Side-chain substitutions in a minibinder for RutC

The target was the bacterial aminoacrylate peracid reductase RutC.

Target sequence: MPKEYINPPGLSKSGYYTRILSITRPSKLIYIAGQVPSDENGKPVHVGDIRSQFIAVLDALTVQLQAAGATWDDVVFRRAYAVDVPAFVEHCVRDETFPAPWSREHPSPSTLIGVTALANPSFLIELEIAAVIGD

Starting binder sequence: SEQREFFVKEYAKLLKQSKNPKVLAFLYKQGNEVFKKLRKGGFKSIEEIKEVIEKLKKEMEEIDAQ

Here is the predicted structure of the unmutated complex.
């Protein structure tokens, strides 16, 4: 399954995402529902703490990737929904100590969207991902 | 598979135990590599996976002690 990570010349670059990911001959497409920072009973965790909430989201997505037969290296798109985009960027994107689970050399394409609220007012962040596995 | 389900369950417990960003980065990287081996059928038994889990726990403790 060939993967091509492309940043065309003449467009800005970021270490957080690649502009284009082209995939040839995929075998399995995996779509994972948007993950919010909740415990196993659906209750919000780390209320008021965007950094800890995003880690909780990433931990839960790690488990879901594995349950689907995938790893973070198979993730081909990330879409983040944040209530306070500047706070999310400061603490989770531009903080070099943040333990992001994806490659910094070949990050997937990504979209970051500011929203007024998520399903529970205590959720500051939601992340949805898609993964692709070859034979 | 039984091996995959066992690893996923035990690994999820390790993720919940960690508060240290360096430990989380270690777990994410090692979890990716162990799971790739699991997906290829690279473990002979549940006992081998238990040994991997114990090695992860020891390394987590060493990182926390730094």
């Amino acid at each position: 399954m060939p993967k091509e990570y492309i940043n065309p010349p003449g467009l800005s670059k970021s270490g957080y995402y690649t502009r284009i990911l082209s995939i040839t001959r995929p075998s399995k497409l995996i779509y994972i529902a948007g993950q919010v920072p909740s415990d196993e009973n659906g209750k919000p965790v780390h209320v008021g703490d965007i950094r800890s909430q995003f880690i909780a989201v990433l931990d839960a997505l790690t488990v879901q990737l594995q349950a689907a037969g995938a790893t973070w290296d198979d993730v081909v798109f990330r879409r983040a929904y944040a209530v306070d985009v500047p706070a999310f960027v400061e603490h989770c994107v531009r903080d070099e100590t943040f333990p992001a689970p994806w490659s910094r050399e070949h990050p997937s394409p990504s979209t970051l969207i500011g929203v007024t609220a998520l399903a529970n007012p205590s959720f500051l962040i939601e992340l949805e991902i898609a993964a692709v596995i070859g034979d | 598979s039984e091996q995959r389900e066992f690893f996923v369950k035990e690994y999820a417990k390790l993720l919940k135990q960690s508060k240290n960003p360096k430990v989380l980065a270690f777990l994410y990287k090692q979890g990716n590599e162990v799971f790739k081996k699991l997906r290829k059928g690279g473990f002979k038994s549940i006992e081998e996976i238990k040994e991997v889990i114990e090695k992860l726990k020891k390394e987590m403790e060493e990182i926390d002690a730094q």

Every structure and outcome described here reflects a computer model's assessment of the interface, and none was measured in a laboratory.

1. The first candidate carried leucine in place of Val8 and aspartate in place of Leu15, both in the binder's first helix, and computed binding fell sharply. Val8 had rested against target Gln66, and Leu15 against target Asp59 and Thr62, but the candidate could not be placed reliably on RutC. A carboxylate beside Asp59 may have been repelled, although the larger side chain at position 8 could also have contributed. The starting design remained the parent sequence.

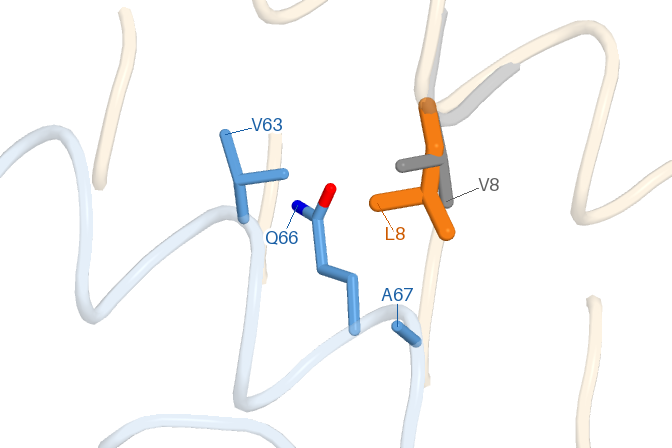
Leucine (orange) in place of Val8 (gray), overlaid on the parent's pose, with target Val63, Gln66 and Ala67 in blue. Each close-up shows one of several predicted models, with close polar atoms joined by dashes; the text follows the consensus of the predictions, so the two can differ.

2. Glutamate in place of Pro21, in the binder's second helix, was predicted to strengthen binding greatly. Proline had touched target Pro99. Glutamate kept that contact, reached target Ile55 and formed a salt bridge with target Arg51, a charge pairing that probably explained much of the gain. Elsewhere, binder Arg4 met target Gly69, and binder Asn32 gained a hydrogen bond to the backbone of target Pro101. This candidate became the parent sequence.

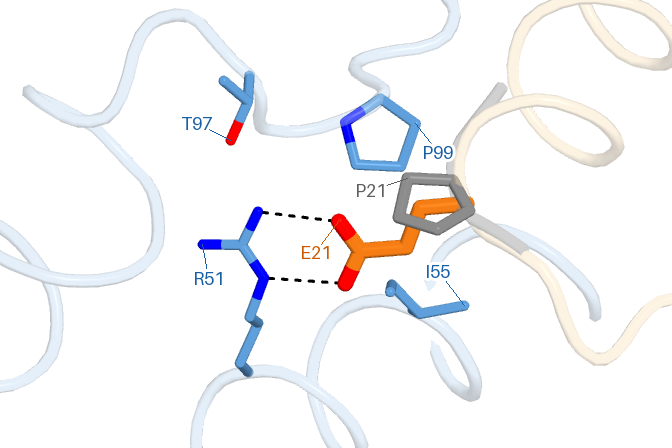
Glutamate in place of Pro21, with target Arg51, Ile55, Thr97 and Pro99.

3. A candidate with valine in place of Arg4, glutamine in place of Tyr11, methionine in place of Lys16 and phenylalanine in place of Glu21 underperformed in silico and was set aside. Phe21 lay against target Arg51, Ile55, Phe98 and Pro99 but could not form the salt bridge. Val4 lost the contact with target Gly69, Gln11 hydrogen-bonded to target Gln66 where tyrosine had packed, and Met16 made no lasting contact. The missing charge pair was a plausible cause, though it was not tested separately.

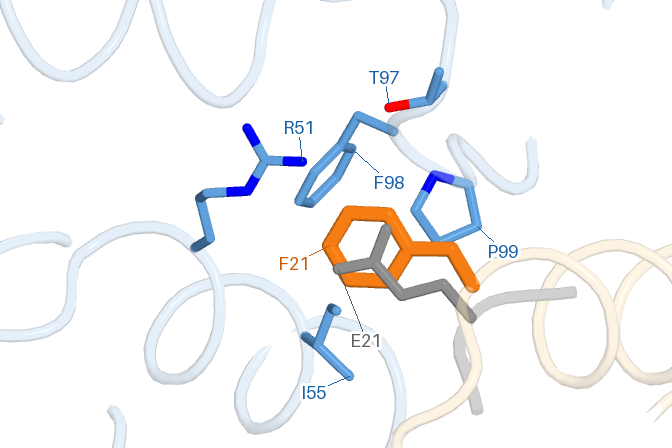
Phenylalanine in place of Glu21, with target Arg51, Ile55, Phe98 and Pro99.

4. With methionine in place of Asn32, in the second helix, computed binding dropped steeply. Asparagine had packed against target Thr71 and hydrogen-bonded to the backbone of target Trp72 and Pro101. The longer, nonpolar methionine was presumably a poor partner for those backbone groups. No dependable binding arrangement emerged, and the parent sequence was kept.

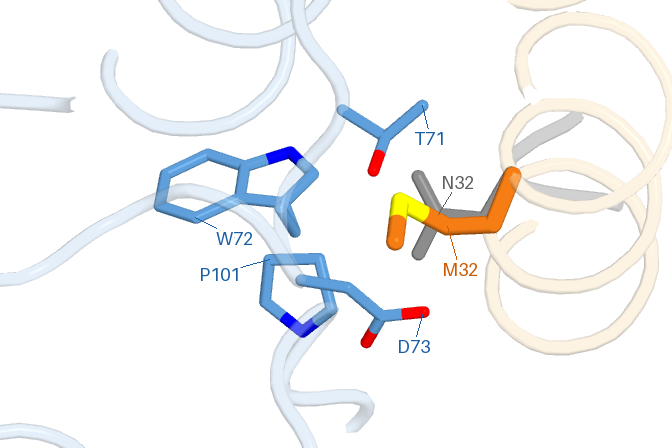
Methionine in place of Asn32, overlaid on the parent's pose beside target Thr71, Trp72, Asp73 and Pro101.

5. Glycine in place of Val23, also in the second helix, was expected to help binding and was carried forward. Neither residue made steady contact with RutC, although binder Phe7 now settled against target Gln66. The contacts did not clearly explain the improvement, particularly as glycine usually makes a helix less stable.

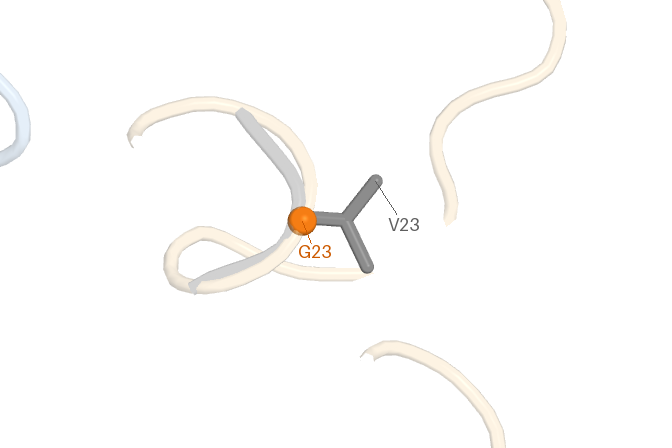
Glycine in place of Val23, with no target residue near enough to be drawn.

6. Valine in place of Asn32 was predicted to weaken binding severely, so asparagine stayed. In this parent's model, Asn32 simply packed against target Thr71, whereas valine touched both Thr71 and target Asp73. Lost contacts therefore could not account for the result. A branched, nonpolar side chain may have been ill suited to this polar stretch of the target.

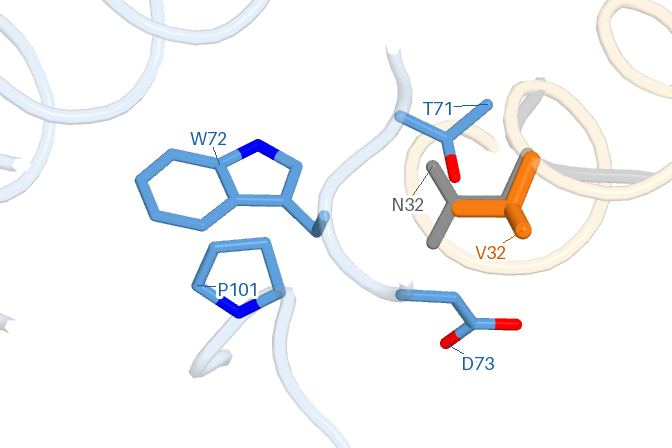
Valine in place of Asn32, with target Thr71, Trp72, Asp73 and Pro101.

7. Asparagine in place of Arg4, together with arginine in place of Glu33, sent computed binding far down and was not retained. The substitutions removed like-charge pairings of binder Arg4 with target Lys28 and of binder Glu33 with target Asp73, yet neither new side chain engaged RutC consistently. The packing of Arg4 against target Gly69 disappeared, as did that of binder Phe7 against target Gln66. Any relief from repulsion was apparently outweighed.

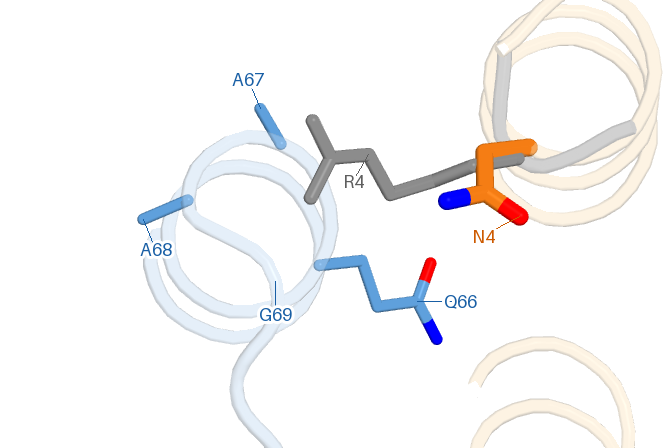
Asparagine in place of Arg4, with target Gln66, Ala67, Ala68 and Gly69.

8. The next candidate had asparagine in place of each of Tyr11, Lys16 and Arg39, plus glutamate in place of Phe35, and it underperformed the parent sequence by a wide margin in silico. Asn39 preserved a hydrogen bond to the backbone of target Gly69 but gave up the salt bridge to target Asp74. Glu35 stayed on the target's Gly69 to Thr71 loop while losing target Gln66. Asn11 hydrogen-bonded to that glutamine, and Asn16 had no steady partner. Removing a positive charge and adding a negative one near an acidic patch may have been costly. The parent sequence stood.

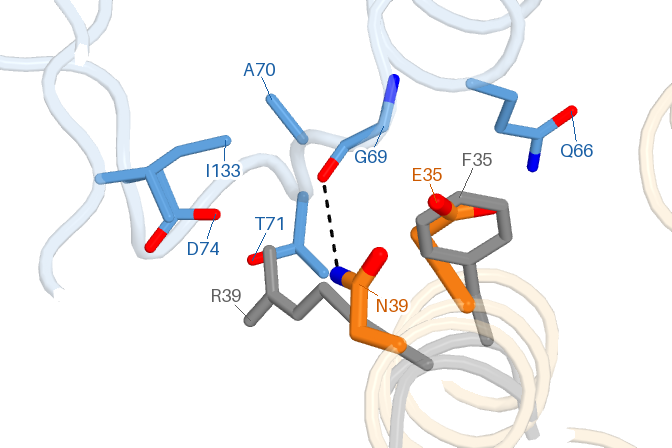
Glutamate in place of Phe35 and asparagine in place of Arg39, with target Gln66, Gly69, Thr71 and Asp74.

9. Methionine in place of Arg4, valine in place of both Phe7 and Leu15, and glutamate in place of Leu24 were together expected to hurt binding badly, and none was kept. In the parent, Arg4 and Phe7 had touched target Gly69 and Gln66, respectively, Leu15 had covered target Asp59 and Thr62, and Leu24 had met target Ile55 and Pro99. The candidate found no convincing position on RutC. Smaller side chains and a charge on a hydrophobic patch could each have contributed.

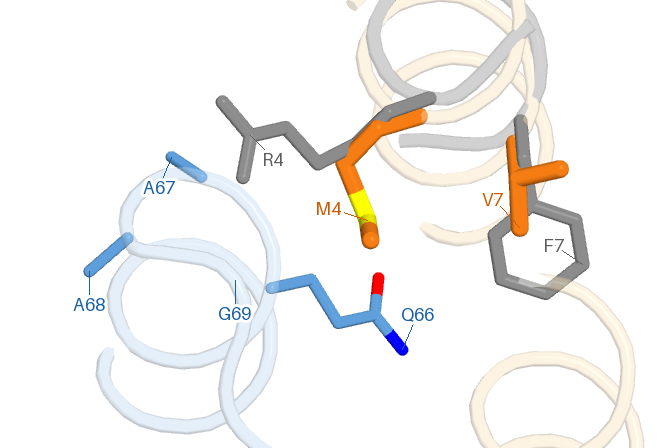
Methionine in place of Arg4 and valine in place of Phe7, overlaid on the parent's pose beside target Gln66 to Gly69.

10. With threonine in place of Asn20 and isoleucine in place of Phe35, computed binding went up, and both substitutions entered the parent sequence. Binder position 20, in a loop, had no stable target contact before or after. Ile35 covered target Gln66, Gly69, Ala70 and Thr71, just as phenylalanine had. Around it, binder Arg4 gained a hydrogen bond to the backbone of target Ala67, and binder Tyr11 and Tyr28 reached target Thr62, while some other packing was lost. The smaller hydrophobic residue may have let the helices seat differently, but an effect of the loop could not be excluded.

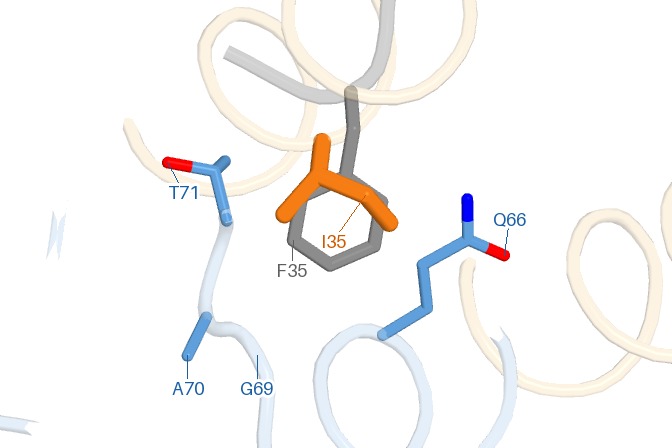
Isoleucine in place of Phe35, with target Gln66, Gly69, Ala70 and Thr71.

11. A combination of isoleucine in place of Arg4, serine in place of Val8, tyrosine in place of Ala12 and threonine in place of Leu24 was predicted to weaken binding and was dropped. Ser8 added a hydrogen bond to target Gln66, and Tyr12 lay against target Asp59 and Val63. However, Ile4 lacked the hydrogen bond to target Ala67, Thr24 only grazed target Ile55, and binder Ile35 slipped away from target Gly69 and Ala70. The new contacts seemingly failed to make up for those lost.

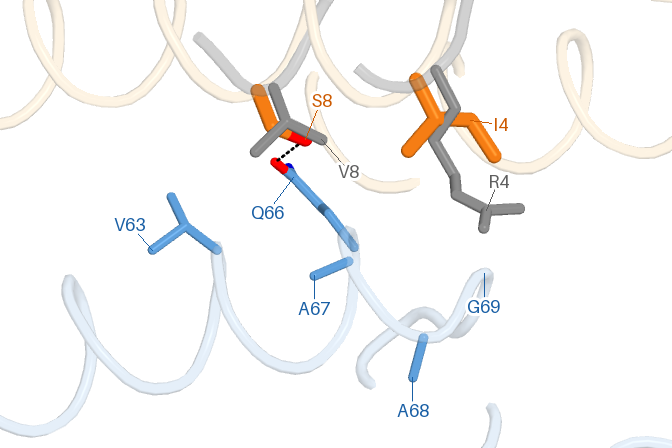
Isoleucine in place of Arg4 and serine in place of Val8, with target Val63, Gln66, Ala67 and Gly69.

12. With methionine in place of Arg4, valine in place of Ala12, histidine in place of Asn32 and alanine in place of Arg39, computed binding plunged. Ala12 had only brushed target Val63, but Arg4, Asn32 and Arg39 had hydrogen-bonded to the target backbone at Ala67, Trp72 and Gly69, respectively, and Arg39 had paired with target Asp74. Changing these polar anchors together probably explained why no reliable complex was modelled. The parent sequence was unchanged.

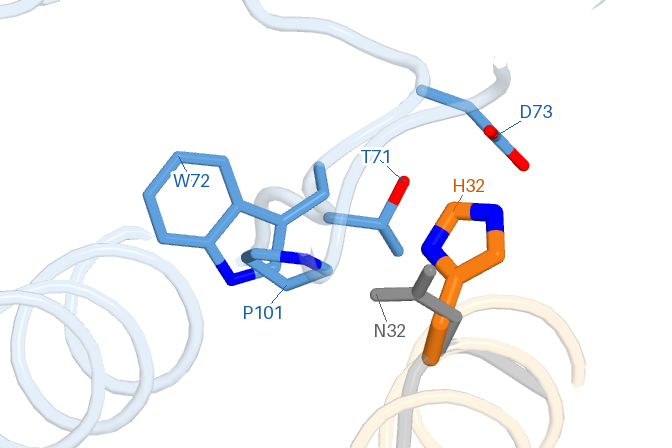
Histidine in place of Asn32, overlaid on the parent's pose beside target Thr71, Trp72, Asp73 and Pro101.

13. Leucine in place of Asn32 greatly underperformed in silico and was discarded. Asparagine had contacted target Thr71 and hydrogen-bonded to the backbone of target Trp72, whereas the candidate's placement was uncertain. Leucine resembles asparagine in shape but has no polar side-chain atoms, which suggested that shape alone was insufficient here.

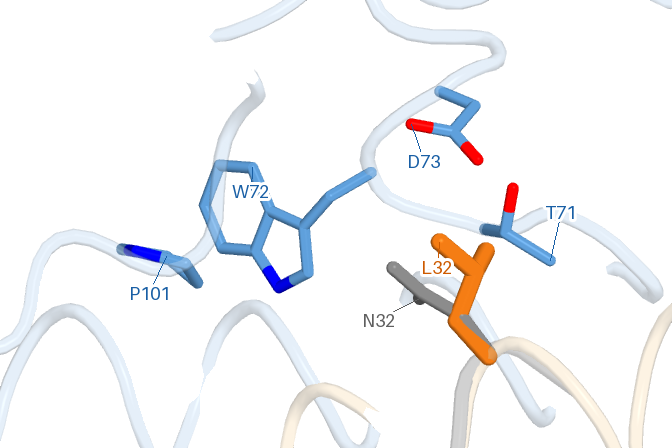
Leucine in place of Asn32, overlaid on the parent's pose beside target Thr71, Trp72, Asp73 and Pro101.

14. Aspartate in place of Asn32 left computed binding essentially unchanged. It kept the packing against target Thr71 and the hydrogen bond to the backbone of target Trp72, and it also packed against that tryptophan. A short polar side chain appeared to meet the needs of this site, even with the like charge of target Asp73 nearby. The parent sequence retained asparagine.

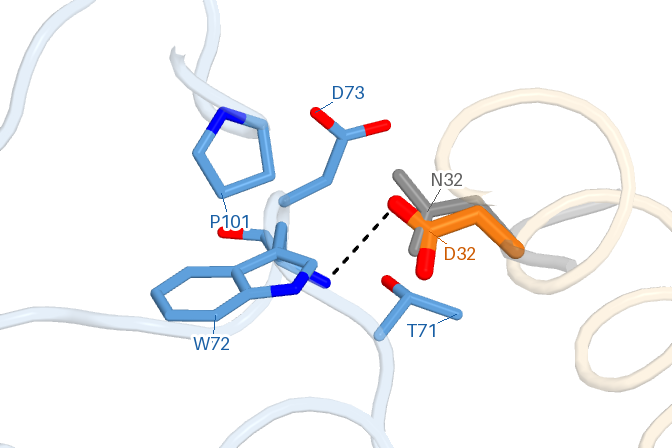
Aspartate in place of Asn32, with target Thr71, Trp72, Asp73 and Pro101.

15. A candidate bearing leucine in place of Gln3, asparagine in place of Phe6, histidine in place of Tyr11 and valine in place of Ser18 outperformed the parent sequence in silico and replaced it. Of the new residues, only His11 steadily touched RutC, adding a hydrogen bond to target Gln66 while giving up target Thr62. Binder Leu15 regained Thr62, and binder Leu24 regained target Pro99. Histidine could not be given sole credit, since it was never tested alone, and glutamine and asparagine at position 11 had also bonded to Gln66 in poorer candidates.

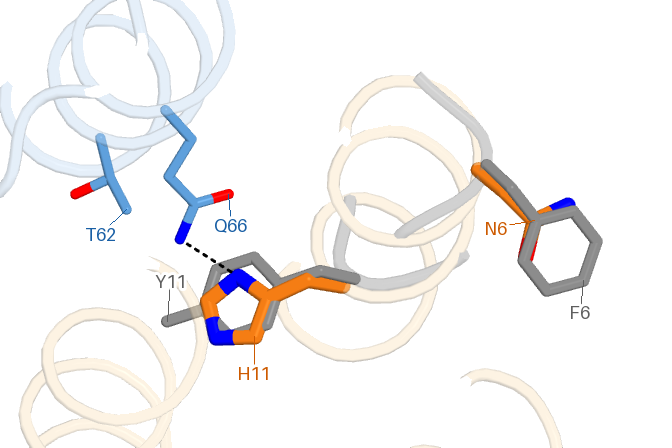
Histidine in place of Tyr11 and asparagine in place of Phe6, with target Thr62 and Gln66.

16. Leucine in place of Tyr28, in the second helix, was expected to hurt binding a great deal, and tyrosine was kept. Leucine still packed against target Thr62 and Pro101 but could not supply tyrosine's hydrogen bond to target Asp59. Binder Leu15 also lost touch with Asp59, and binder Arg4 lost a hydrogen bond to the backbone of target Gln66. The tyrosine's reach and hydroxyl group probably helped to position the wider interface.

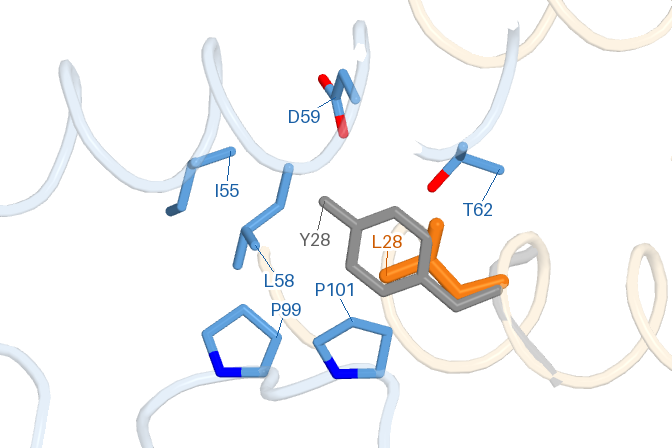
Leucine in place of Tyr28, with target Asp59, Thr62, Pro99 and Pro101.

Candidate 15 ranked highest in the series, with a confidently modelled interface and predicted binding far above that of the starting design. It carried the substituted residues Leu3, Asn6, His11, Val18, Thr20, Glu21, Gly23 and Ile35.

Final binder sequence: SELRENFVKEHAKLLKQVKTEKGLAFLYKQGNEVIKKLRKGGFKSIEEIKEVIEKLKKEMEEIDAQ

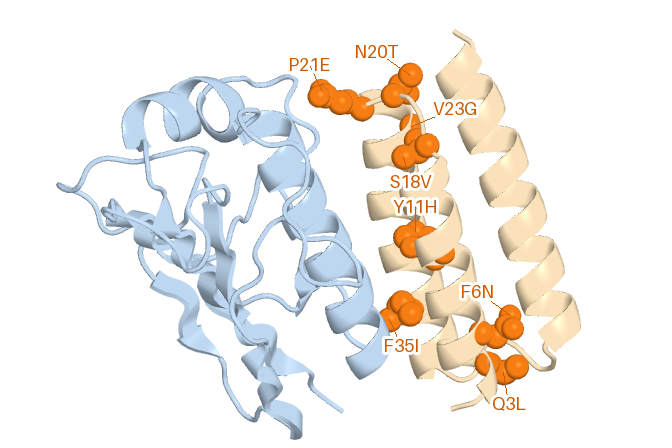
The whole final complex, with RutC in pale blue, the binder in pale orange and side chains that differ from the start as orange spheres.

The predictions favored a binder with well-placed polar groups along its second helix. Single substitutions gave the clearest evidence: glutamate at position 21 beside target Arg51, tyrosine at 28 reaching target Asp59, and a short polar residue, asparagine or aspartate, at 32 against the backbone of target Trp72.

Combined substitutions gave less direct support to arginine at binder position 4, near the target backbone from Gln66 to Gly69, and at 39, opposite target Asp74. The favored packing came from leucine at 15 against target Asp59 and Thr62, leucine at 24 against target Ile55 and Pro99, and a hydrophobic residue such as isoleucine at 35 on the target's Gly69 to Thr71 loop. Binder Val8 and His11 both met target Gln66.

The predictions most clearly disfavored nonpolar residues at binder position 32 and leucine at 28. More tentatively, they argued against acidic side chains at 15, 24 or 35, and against giving up either interface arginine.